Designing a minibinder against arsenate reductase

Target sequence: MSQVTIYHNPRCSKSRQTLELLQKNNIEPEIVEYLKTPPNAAELQDILAKLNLSAEQLMRKKETVYKELGLAGINDEDELITAMINNPKLIERPIVISGDKAAIGRPPEAVLDILS

Starting binder sequence: HKNKKLSKKELRRRKRKLRRLIRKLEALMQGKYEEYDEAADAMMNRIYDDKDLTEEQLDAMEAKLYYMMGEVRKMKAQ

Co-folded model of the target and the binder:
């Protein structure tokens, strides 16, 4: 079984449910608390590629900082990636990575699709 | 008097109770009630972020959790 990583927020119900689901499937993932240890640009680019999402599609648009930074008006991918690195609350969660695949656990069961 | 600062030990005890209630609400919801999931997330964030929660604030959070559990039970019975 490939190394599984979860970008985890213990304050988020969906993130907790997703971690529990992985454990019920006999997976002990590497847990990255991305609010404490944000991904760098290369890591986030890799995550977006595996998710097959743009930076804009990964963003939590309800966050106050989204409005404060005027992110709705920004189309430049690198600027949006920088915004998420500097304000990791913007990153949708949880993100589960297994090998070359990734999924967002919303709903938590979606991550089962990427497990071999 | 309800706005008085709790001891660290009492605050930790109250936060533990709130976390247990949140998890009970989540178990009751079974991932099916997004609005209440969002409310539970907001409360969890307050518990983690606010080091100086007053007794009044803790009482209000507890009351809201019991209210939400009651509402979820009603919806499940329908």
């Amino acid at each position: 079984m490939s190394q599984v990583t979860i970008y985890h927020n213990p304050r988020c119900s969906k993130s907790r449910q997703t971690l529990e689901l992985l454990q019920k499937n006999n997976i002990e993932p590497e847990i990255v608390e991305y609010l404490k240890t944000p991904p760098n640009a290369a890591e986030l680019q890799d995550i977006l590629a595996k998710l097959n999402l743009s930076a804009e599609q990964l963003m939590r648009k309800k966050e106050t900082v989204y409005k404060e930074l005027g992110l709705a008006g920004i189309n430049d991918e690198d600027e949006l990636i920088t915004a998420m690195i500097n304000n990791p609350k913007l990153i949708e969660r949880p993100i589960v990575i297994s090998g070359d695949k990734a999924a967002i656990g919303r709903p938590p069961e979606a991550v089962l699709d990427i497990l071999s | 008097h309800k706005n008085k600062k709790l001891s660290k030990k009492e605050l930790r005890r109250r936060k533990r109770k709130l976390r247990r209630l949140i998890r009970k609400l989540e178990a009751l919801m079974q991932g099916k009630y997004e609005e209440y999931d969002e409310a539970a997330d907001a409360m969890m964030n307050r518990i983690y972020d606010d080091k100086d929660l007053t007794e009044e604030q803790l009482d209000a959070m507890e009351a809201k959790l019991y209210y939400m559990m009651g509402e979820v039970r009603k919806m499940k019975a329908q």

All structures and binding outcomes here are predictions from computer modelling, not measurements.

Q: The starting binder has no reliable docked position, so its Arg23 (helix 1) and Asn45 (helix 2) have no known partners. What does R23N/N45R do?

A: Predicted binding is weaker. This mutant also fails to dock convincingly, leaving no contacts to explain the result. The start remains the running best.

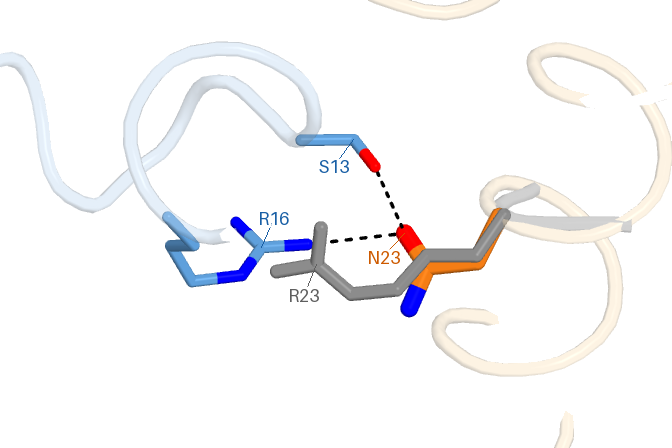
The R23N swap near target Ser13 and Arg16, with old side chains gray, new ones orange and target residues blue. These views use one predicted model apiece and draw its polar contacts as dashes; the text goes by what most predictions agree on, which may be fewer bonds.

Q: How does E26K/E34D/E38Q/M44L fare? Binder Glu26 lies in helix 1 and the others in helix 2, all without established contacts.

A: The modelled interaction gets weaker. The mutant is less negatively charged, but with its placement still uncertain, no cause can be singled out.

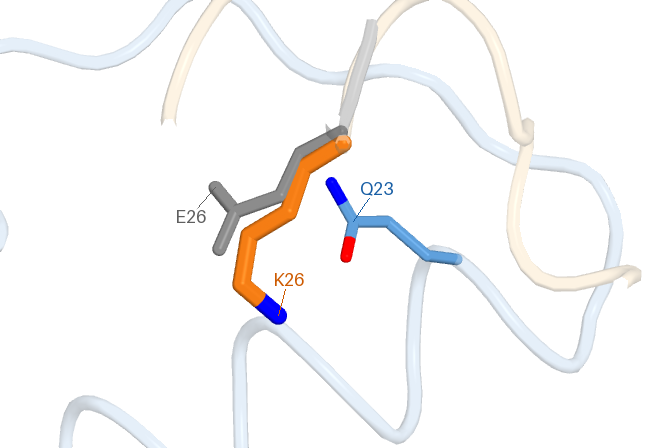
The E26K swap with target Gln23.

Q: What about I22E/D41W/M44W/Y48E, which puts glutamates and bulky tryptophans at unplaced positions in the binder's first two helices?

A: The predicted effect is negative. The added aromatic surface brings no dependable binding mode, and the swaps are dropped.

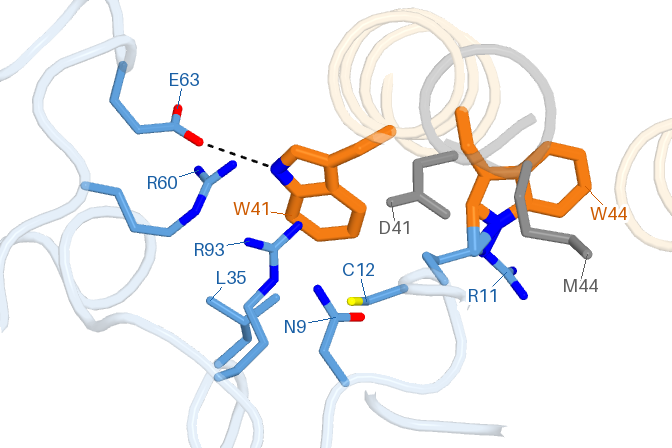
The D41W/M44W swaps amid target residues including Arg11, Cys12 and Arg93.

Q: Binder Ile22 and Arg23, in helix 1, likewise have no defined partners. What follows from the conservative pair I22V/R23K?

A: Predicted binding is stronger, and this mutant becomes the running best. It now docks in a defined position, where binder Lys23 forms a salt bridge with target Glu20 and binder Val22 grazes target Arg16. The charge pair plausibly helps, although arginine is positive too, and the two swaps cannot be credited separately.

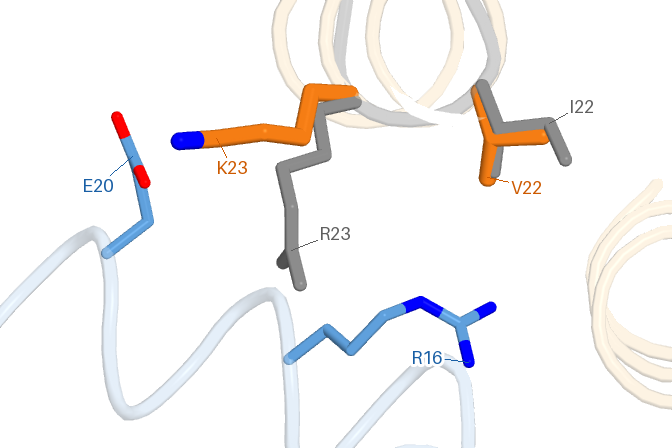
The I22V/R23K swaps with target Arg16 and Glu20.

Q: Binder Glu26 hydrogen-bonds to target Ser13, forms a salt bridge with Arg16, and rests against both and Gln17. Binder Glu34 just brushes target Lys14. What does E26L/E34D do?

A: It is expected to reduce affinity, and the docking becomes uncertain again. Leucine can supply neither the hydrogen bond nor the charge, a likely cause, though the shorter acid at 34 may contribute.

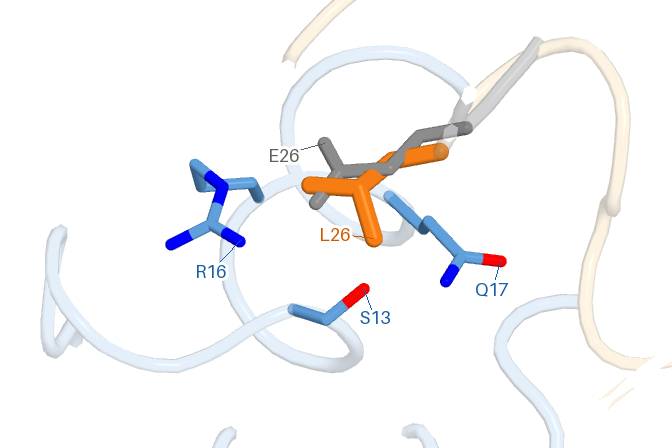
The E26L swap with target Ser13, Arg16 and Gln17.

Q: Binder Met44, in helix 2, lies against target Arg16. What happens with M44V alone?

A: The modelled interaction gets much stronger, and Val44 joins the running best. It leans on the same arginine, so the contacts alone do not explain the gain. Perhaps a compact, nonpolar side chain lets the helix sit more snugly than long, flexible methionine does.

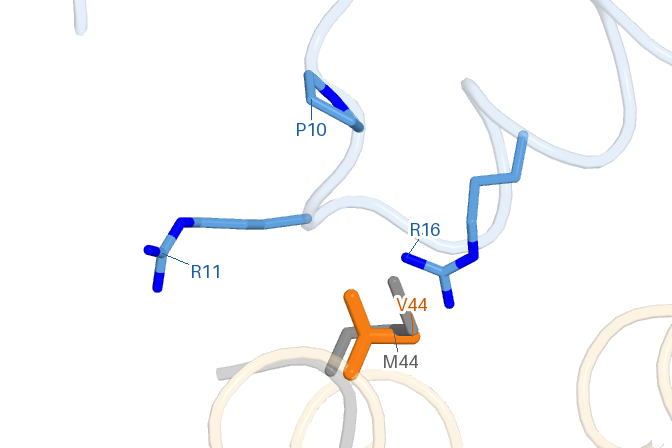
The M44V swap with target Pro10, Arg11 and Arg16.

Q: Binder Val44 contacts target Arg16, while binder Tyr48 rests on target Arg11 and binder Asp49 pairs with its charge. Binder Met75, in helix 3, has no lasting contact. How does V44M/Y48D/D49T/M75L compare?

A: Predicted binding is far weaker, with no trustworthy placement. Restoring methionine undoes a known gain, and removing the ring and the neighboring acid probably loosens the hold on target Arg11.

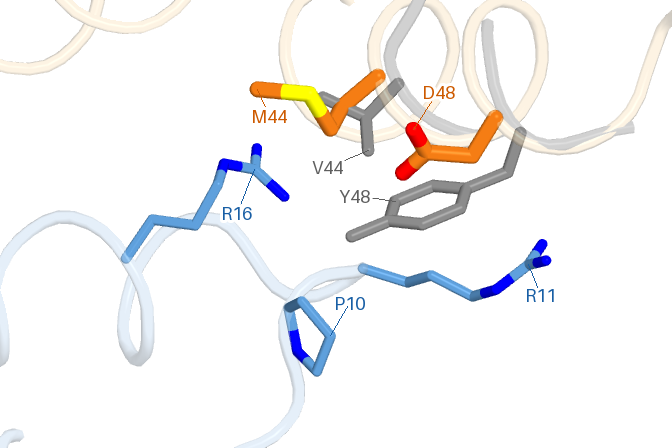
The V44M/Y48D swaps with target Pro10, Arg11 and Arg16.

Q: Binder Gln30, in the loop after helix 1, only skims target Gln17. What comes of shortening it with Q30N?

A: The predicted effect is strongly negative. Asn30 keeps no regular contact with the target. Elsewhere, binder Glu26 stops packing against target Arg16, and binder Glu34 loses the salt bridge it has by now with target Lys14. In this background, a small loop change seems to disturb the flanking helices.

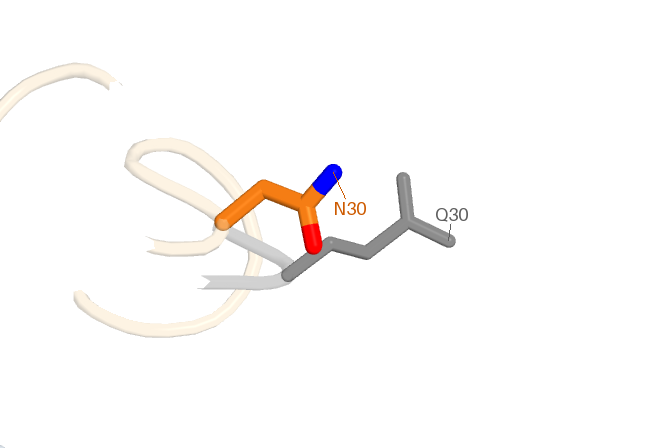
The Q30N swap, with no target residue close enough to draw.

Q: What does E26D/A40L/Y48M/D49Y do? Binder Glu26 engages target Ser13, Arg16 and Gln17, binder Ala40 lightly touches the first two, and binder Tyr48 and Asp49 hold target Arg11.

A: It is expected to reduce affinity sharply, and the binder has no clear position. Aspartate may be too short to replace Glu26, leucine may crowd position 40, and target Arg11 loses its acidic partner. Any of these could be responsible.

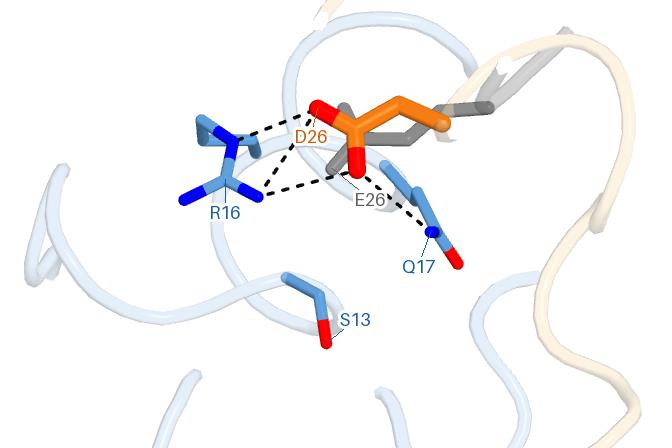
The E26D swap with target Ser13, Arg16 and Gln17.

Q: Binder Lys23 pairs with target Glu20, binder Val44 meets target Arg16, and binder Asn45 hydrogen-bonds to target Arg11. Binder Gln57, in helix 3, has no stable partner. What results from K23R/V44M/N45D/Q57E?

A: The modelled interaction gets much weaker, and the docking is unreliable. An acid at 45 might seem suited to an arginine, but any benefit is hidden in a mutant that also restores the starting residues at 23 and 44.

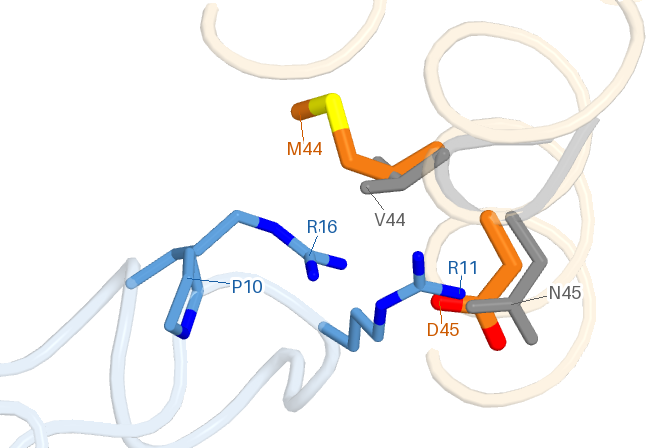
The V44M/N45D swaps with target Pro10, Arg11 and Arg16.

Q: The backbone of binder Gly31, in the loop, hydrogen-bonds to target Gln17, and binder Asp49 forms a salt bridge with target Arg11. How does G31S/D49Q fare?

A: Predicted binding weakens greatly, and no convincing complex emerges. Glutamine lacks the charge for the salt bridge, while serine may resist a backbone shape that glycine adopts easily. Their effects cannot be separated.

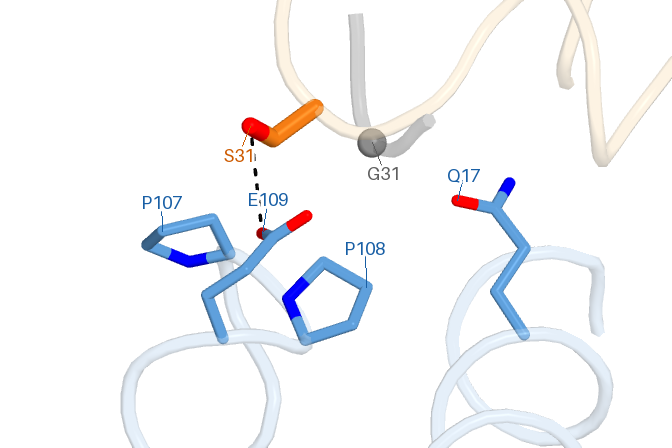
The G31S swap with target Gln17, Pro107, Pro108 and Glu109.

Q: Binder Asn3, near the N-terminus, makes no persistent contact, whereas binder Lys23, Val44 and Asn45 meet target Glu20, Arg16 and Arg11, respectively. What about N3H/K23R/V44M/N45D?

A: The predicted effect is again heavily negative, with the placement in doubt. Two mutants sharing K23R/V44M/N45D now behave alike, which points to those interface swaps more than to position 3 or 57.

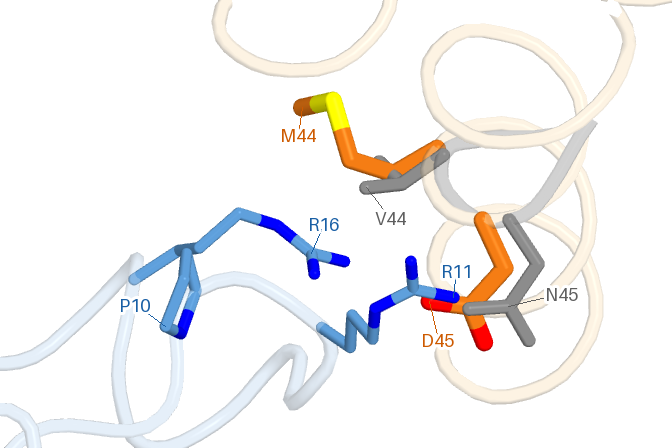
The V44M/N45D swaps beside target Pro10, Arg11 and Arg16.

Q: Binder Glu34 and Asp37 both form salt bridges with target Lys14, and Asp37 also hydrogen-bonds to target Ser13 and Gln17. Binder Val22 grazes target Arg16, which binder Glu26 grips. What does V22L/E26A/E34R/D37S do?

A: A large drop in affinity is expected, and the defined docking disappears. The mutant strips acids from a positively charged patch and puts arginine near target Lys14, probably trading attraction for repulsion.

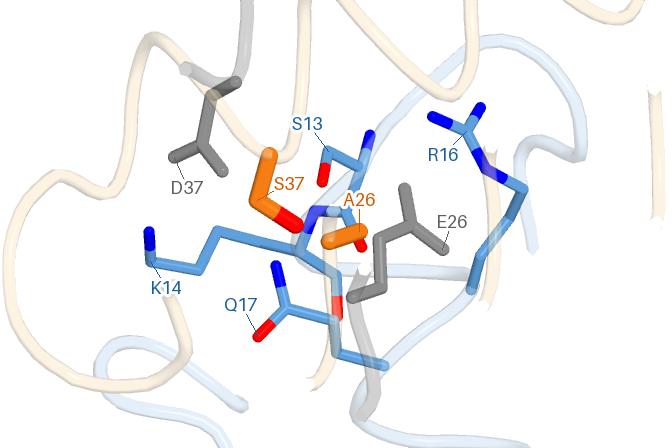
The E26A/D37S swaps with target Ser13, Lys14, Arg16 and Gln17.

Q: Binder Tyr66 and Met69, in helix 3, have no consistent contact with the target. What is the effect of Y66R/M69I?

A: The modelled interaction gets stronger, so both swaps enter the running best. Neither new side chain engages the target steadily, and contacts offer no explanation. An indirect effect on how the binder's helices fit together is possible.

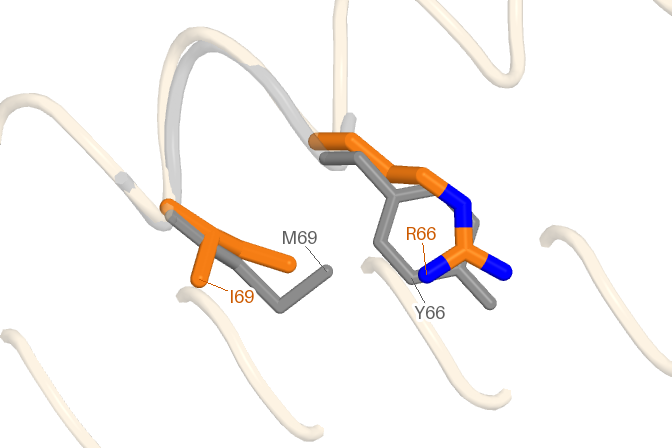
The Y66R/M69I swaps, with no target residue close enough to draw.

Q: Binder Lys23 pairs with target Glu20, and binder Val44 sits against target Arg16. How does K23L/V44T compare?

A: Predicted binding is much weaker, and the mutant lacks a settled position. Leucine cannot form the salt bridge. Threonine keeps valine's shape but adds a hydroxyl, which may suit the arginine's hydrocarbon stem less well. Either swap could account for the loss.

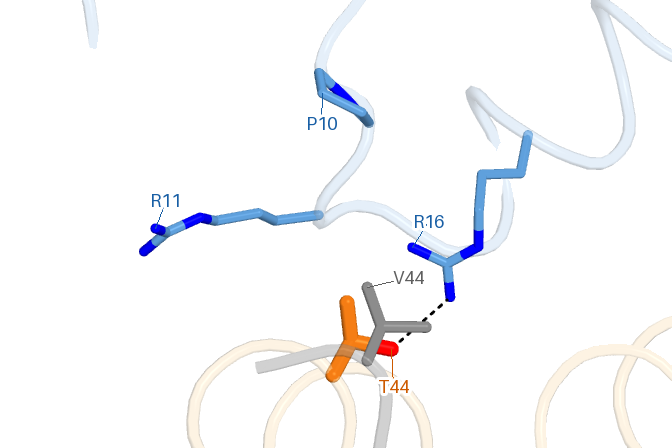
The V44T swap with target Pro10, Arg11 and Arg16.

Q: Binder Asp41 packs against target Cys12, hydrogen-bonds to the Ser13 backbone and forms a salt bridge with Arg16. Binder Gln30 brushes target Gln17 and Glu109, while binder Lys74 and Met75 have no regular partners. What does Q30N/D41N/K74R/M75K do?

A: It is expected to enhance affinity and becomes the running best. Binder Asn41 keeps the contacts with target Cys12 and Ser13 and now hydrogen-bonds to Arg16, so a charge seems unnecessary here. Binder Asn30 still skims target Gln17, and the helix 3 swaps gain no lasting contact. No single swap earns the credit, but Q30N, costly on its own earlier, is evidently tolerated in this company.

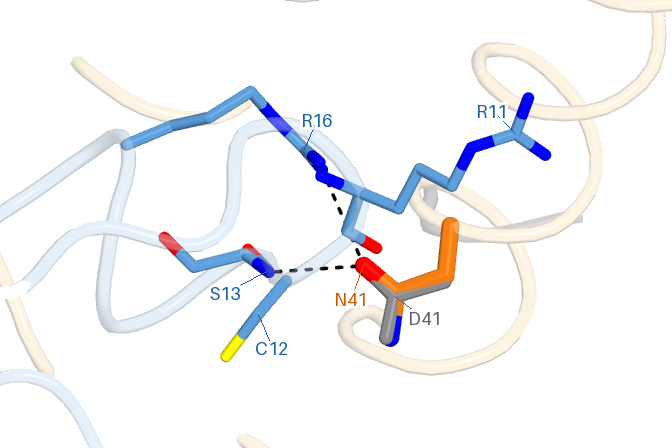
The D41N swap with target Arg11, Cys12, Ser13 and Arg16.

Q: In helix 1, binder Val22 and Ala27 make glancing contact with target Arg16 and Lys24, respectively. What comes of enlarging both with V22L/A27Y?

A: The modelled interaction gets far weaker. Binder Leu22 still only grazes target Arg16. Binder Tyr27 does pack against target Glu20 and Lys24, and binder Val44 gains contact with target Arg11, but binder Glu26 loses its hydrogen bond and packing with target Ser13. The added bulk may shift the helix, sacrificing a precise polar contact for less useful ones.

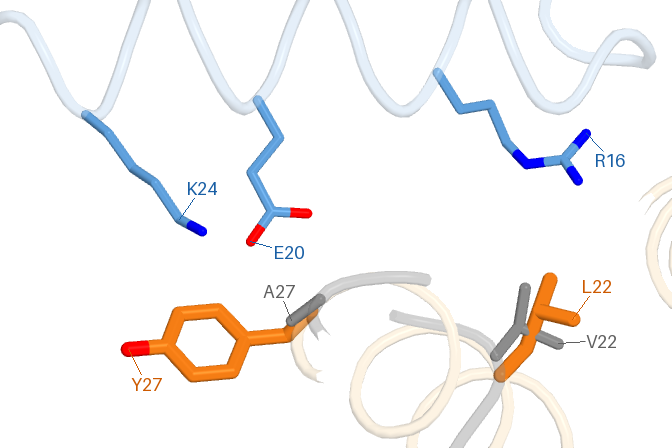
The V22L/A27Y swaps with target Arg16, Glu20 and Lys24.

Q: Binder Glu26, Asn41 and Val44 converge on target Arg16, the first two also bonding to target Ser13, and the backbone of binder Gly31 bonds to target Gln17. How does E26Y/G31Q/N41Q/V44E fare?

A: The predicted effect is strongly negative, with no credible docking. Every replacement is larger, which probably crowds this close-fitting region, and a new acid at 44 does not make up for the changes around it.

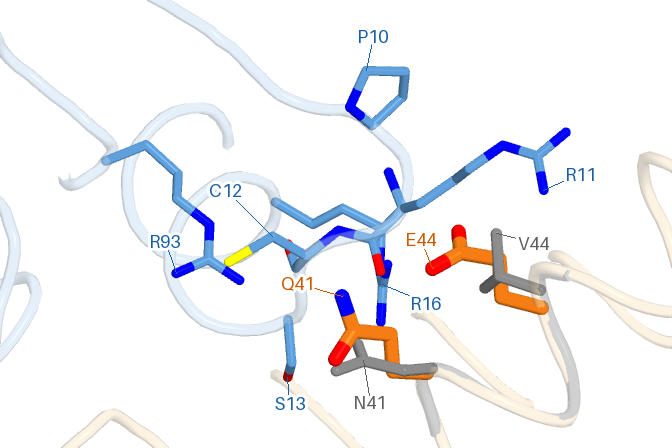
The N41Q/V44E swaps amid target residues including Cys12, Ser13 and Arg16.

Q: Binder Asp37 bonds to target Ser13 and Lys14. Binder Val22 and Ala40 lightly touch target Arg16, and binder Val44 rests on it. What does V22Y/D37N/A40E/V44Q do?

A: Predicted binding is far weaker, and the binder's position is again unresolved. Asparagine gives up the salt bridge to target Lys14, while the larger side chains may leave too little room around target Arg16. The running best stands.

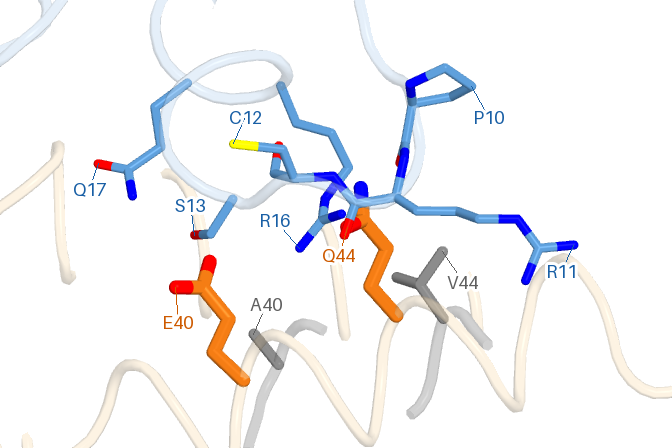
The A40E/V44Q swaps amid target residues including Arg11, Ser13 and Arg16.

The best design overall carries I22V/R23K/Q30N/D41N/M44V/Y66R/M69I/K74R/M75K. Its interface is modelled with confidence, and its predicted binding is much stronger than that of the start.

Final binder sequence: HKNKKLSKKELRRRKRKLRRLVKKLEALMNGKYEEYDEAANAMVNRIYDDKDLTEEQLDAMEAKLRYMIGEVRRKKAQ

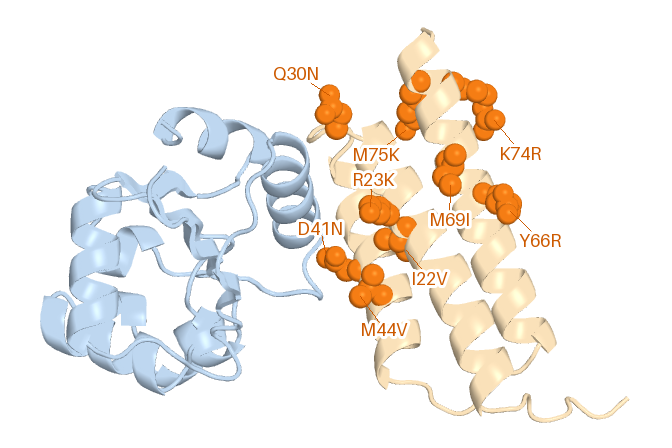
The whole final complex, with the target pale blue, the binder pale orange and side chains that differ from the start as orange spheres.

The predictions favor a binder that matches the charges and hydrogen bonds of the target's stretch from Pro10 to Glu20. Binder Glu26 supplies a long acid for target Ser13 and Arg16, binder Glu34 and Asp37 supply acids for target Lys14, and binder Lys23 answers target Glu20. Target Arg11 is met by a hydrogen bond from binder Asn45, a salt bridge from Asp49 and the ring of Tyr48, which also covers target Pro10.

Between these charged contacts, the predictions favor compact residues: glycine at binder position 31 for the backbone bond to target Gln17, a short polar side chain at 41 beside target Cys12 and Ser13, and valine at 44 against target Arg16. Valine over methionine is the only gain traced to a single swap; most other preferences are inferred from contacts and combined swaps. The changes to avoid are removing the acids at 26, 34, 37 and 49, adding bulk at 22, 27 or 40, and making position 44 long or polar. Even a loop residue with little contact, such as position 30, is best judged in the design that will carry it.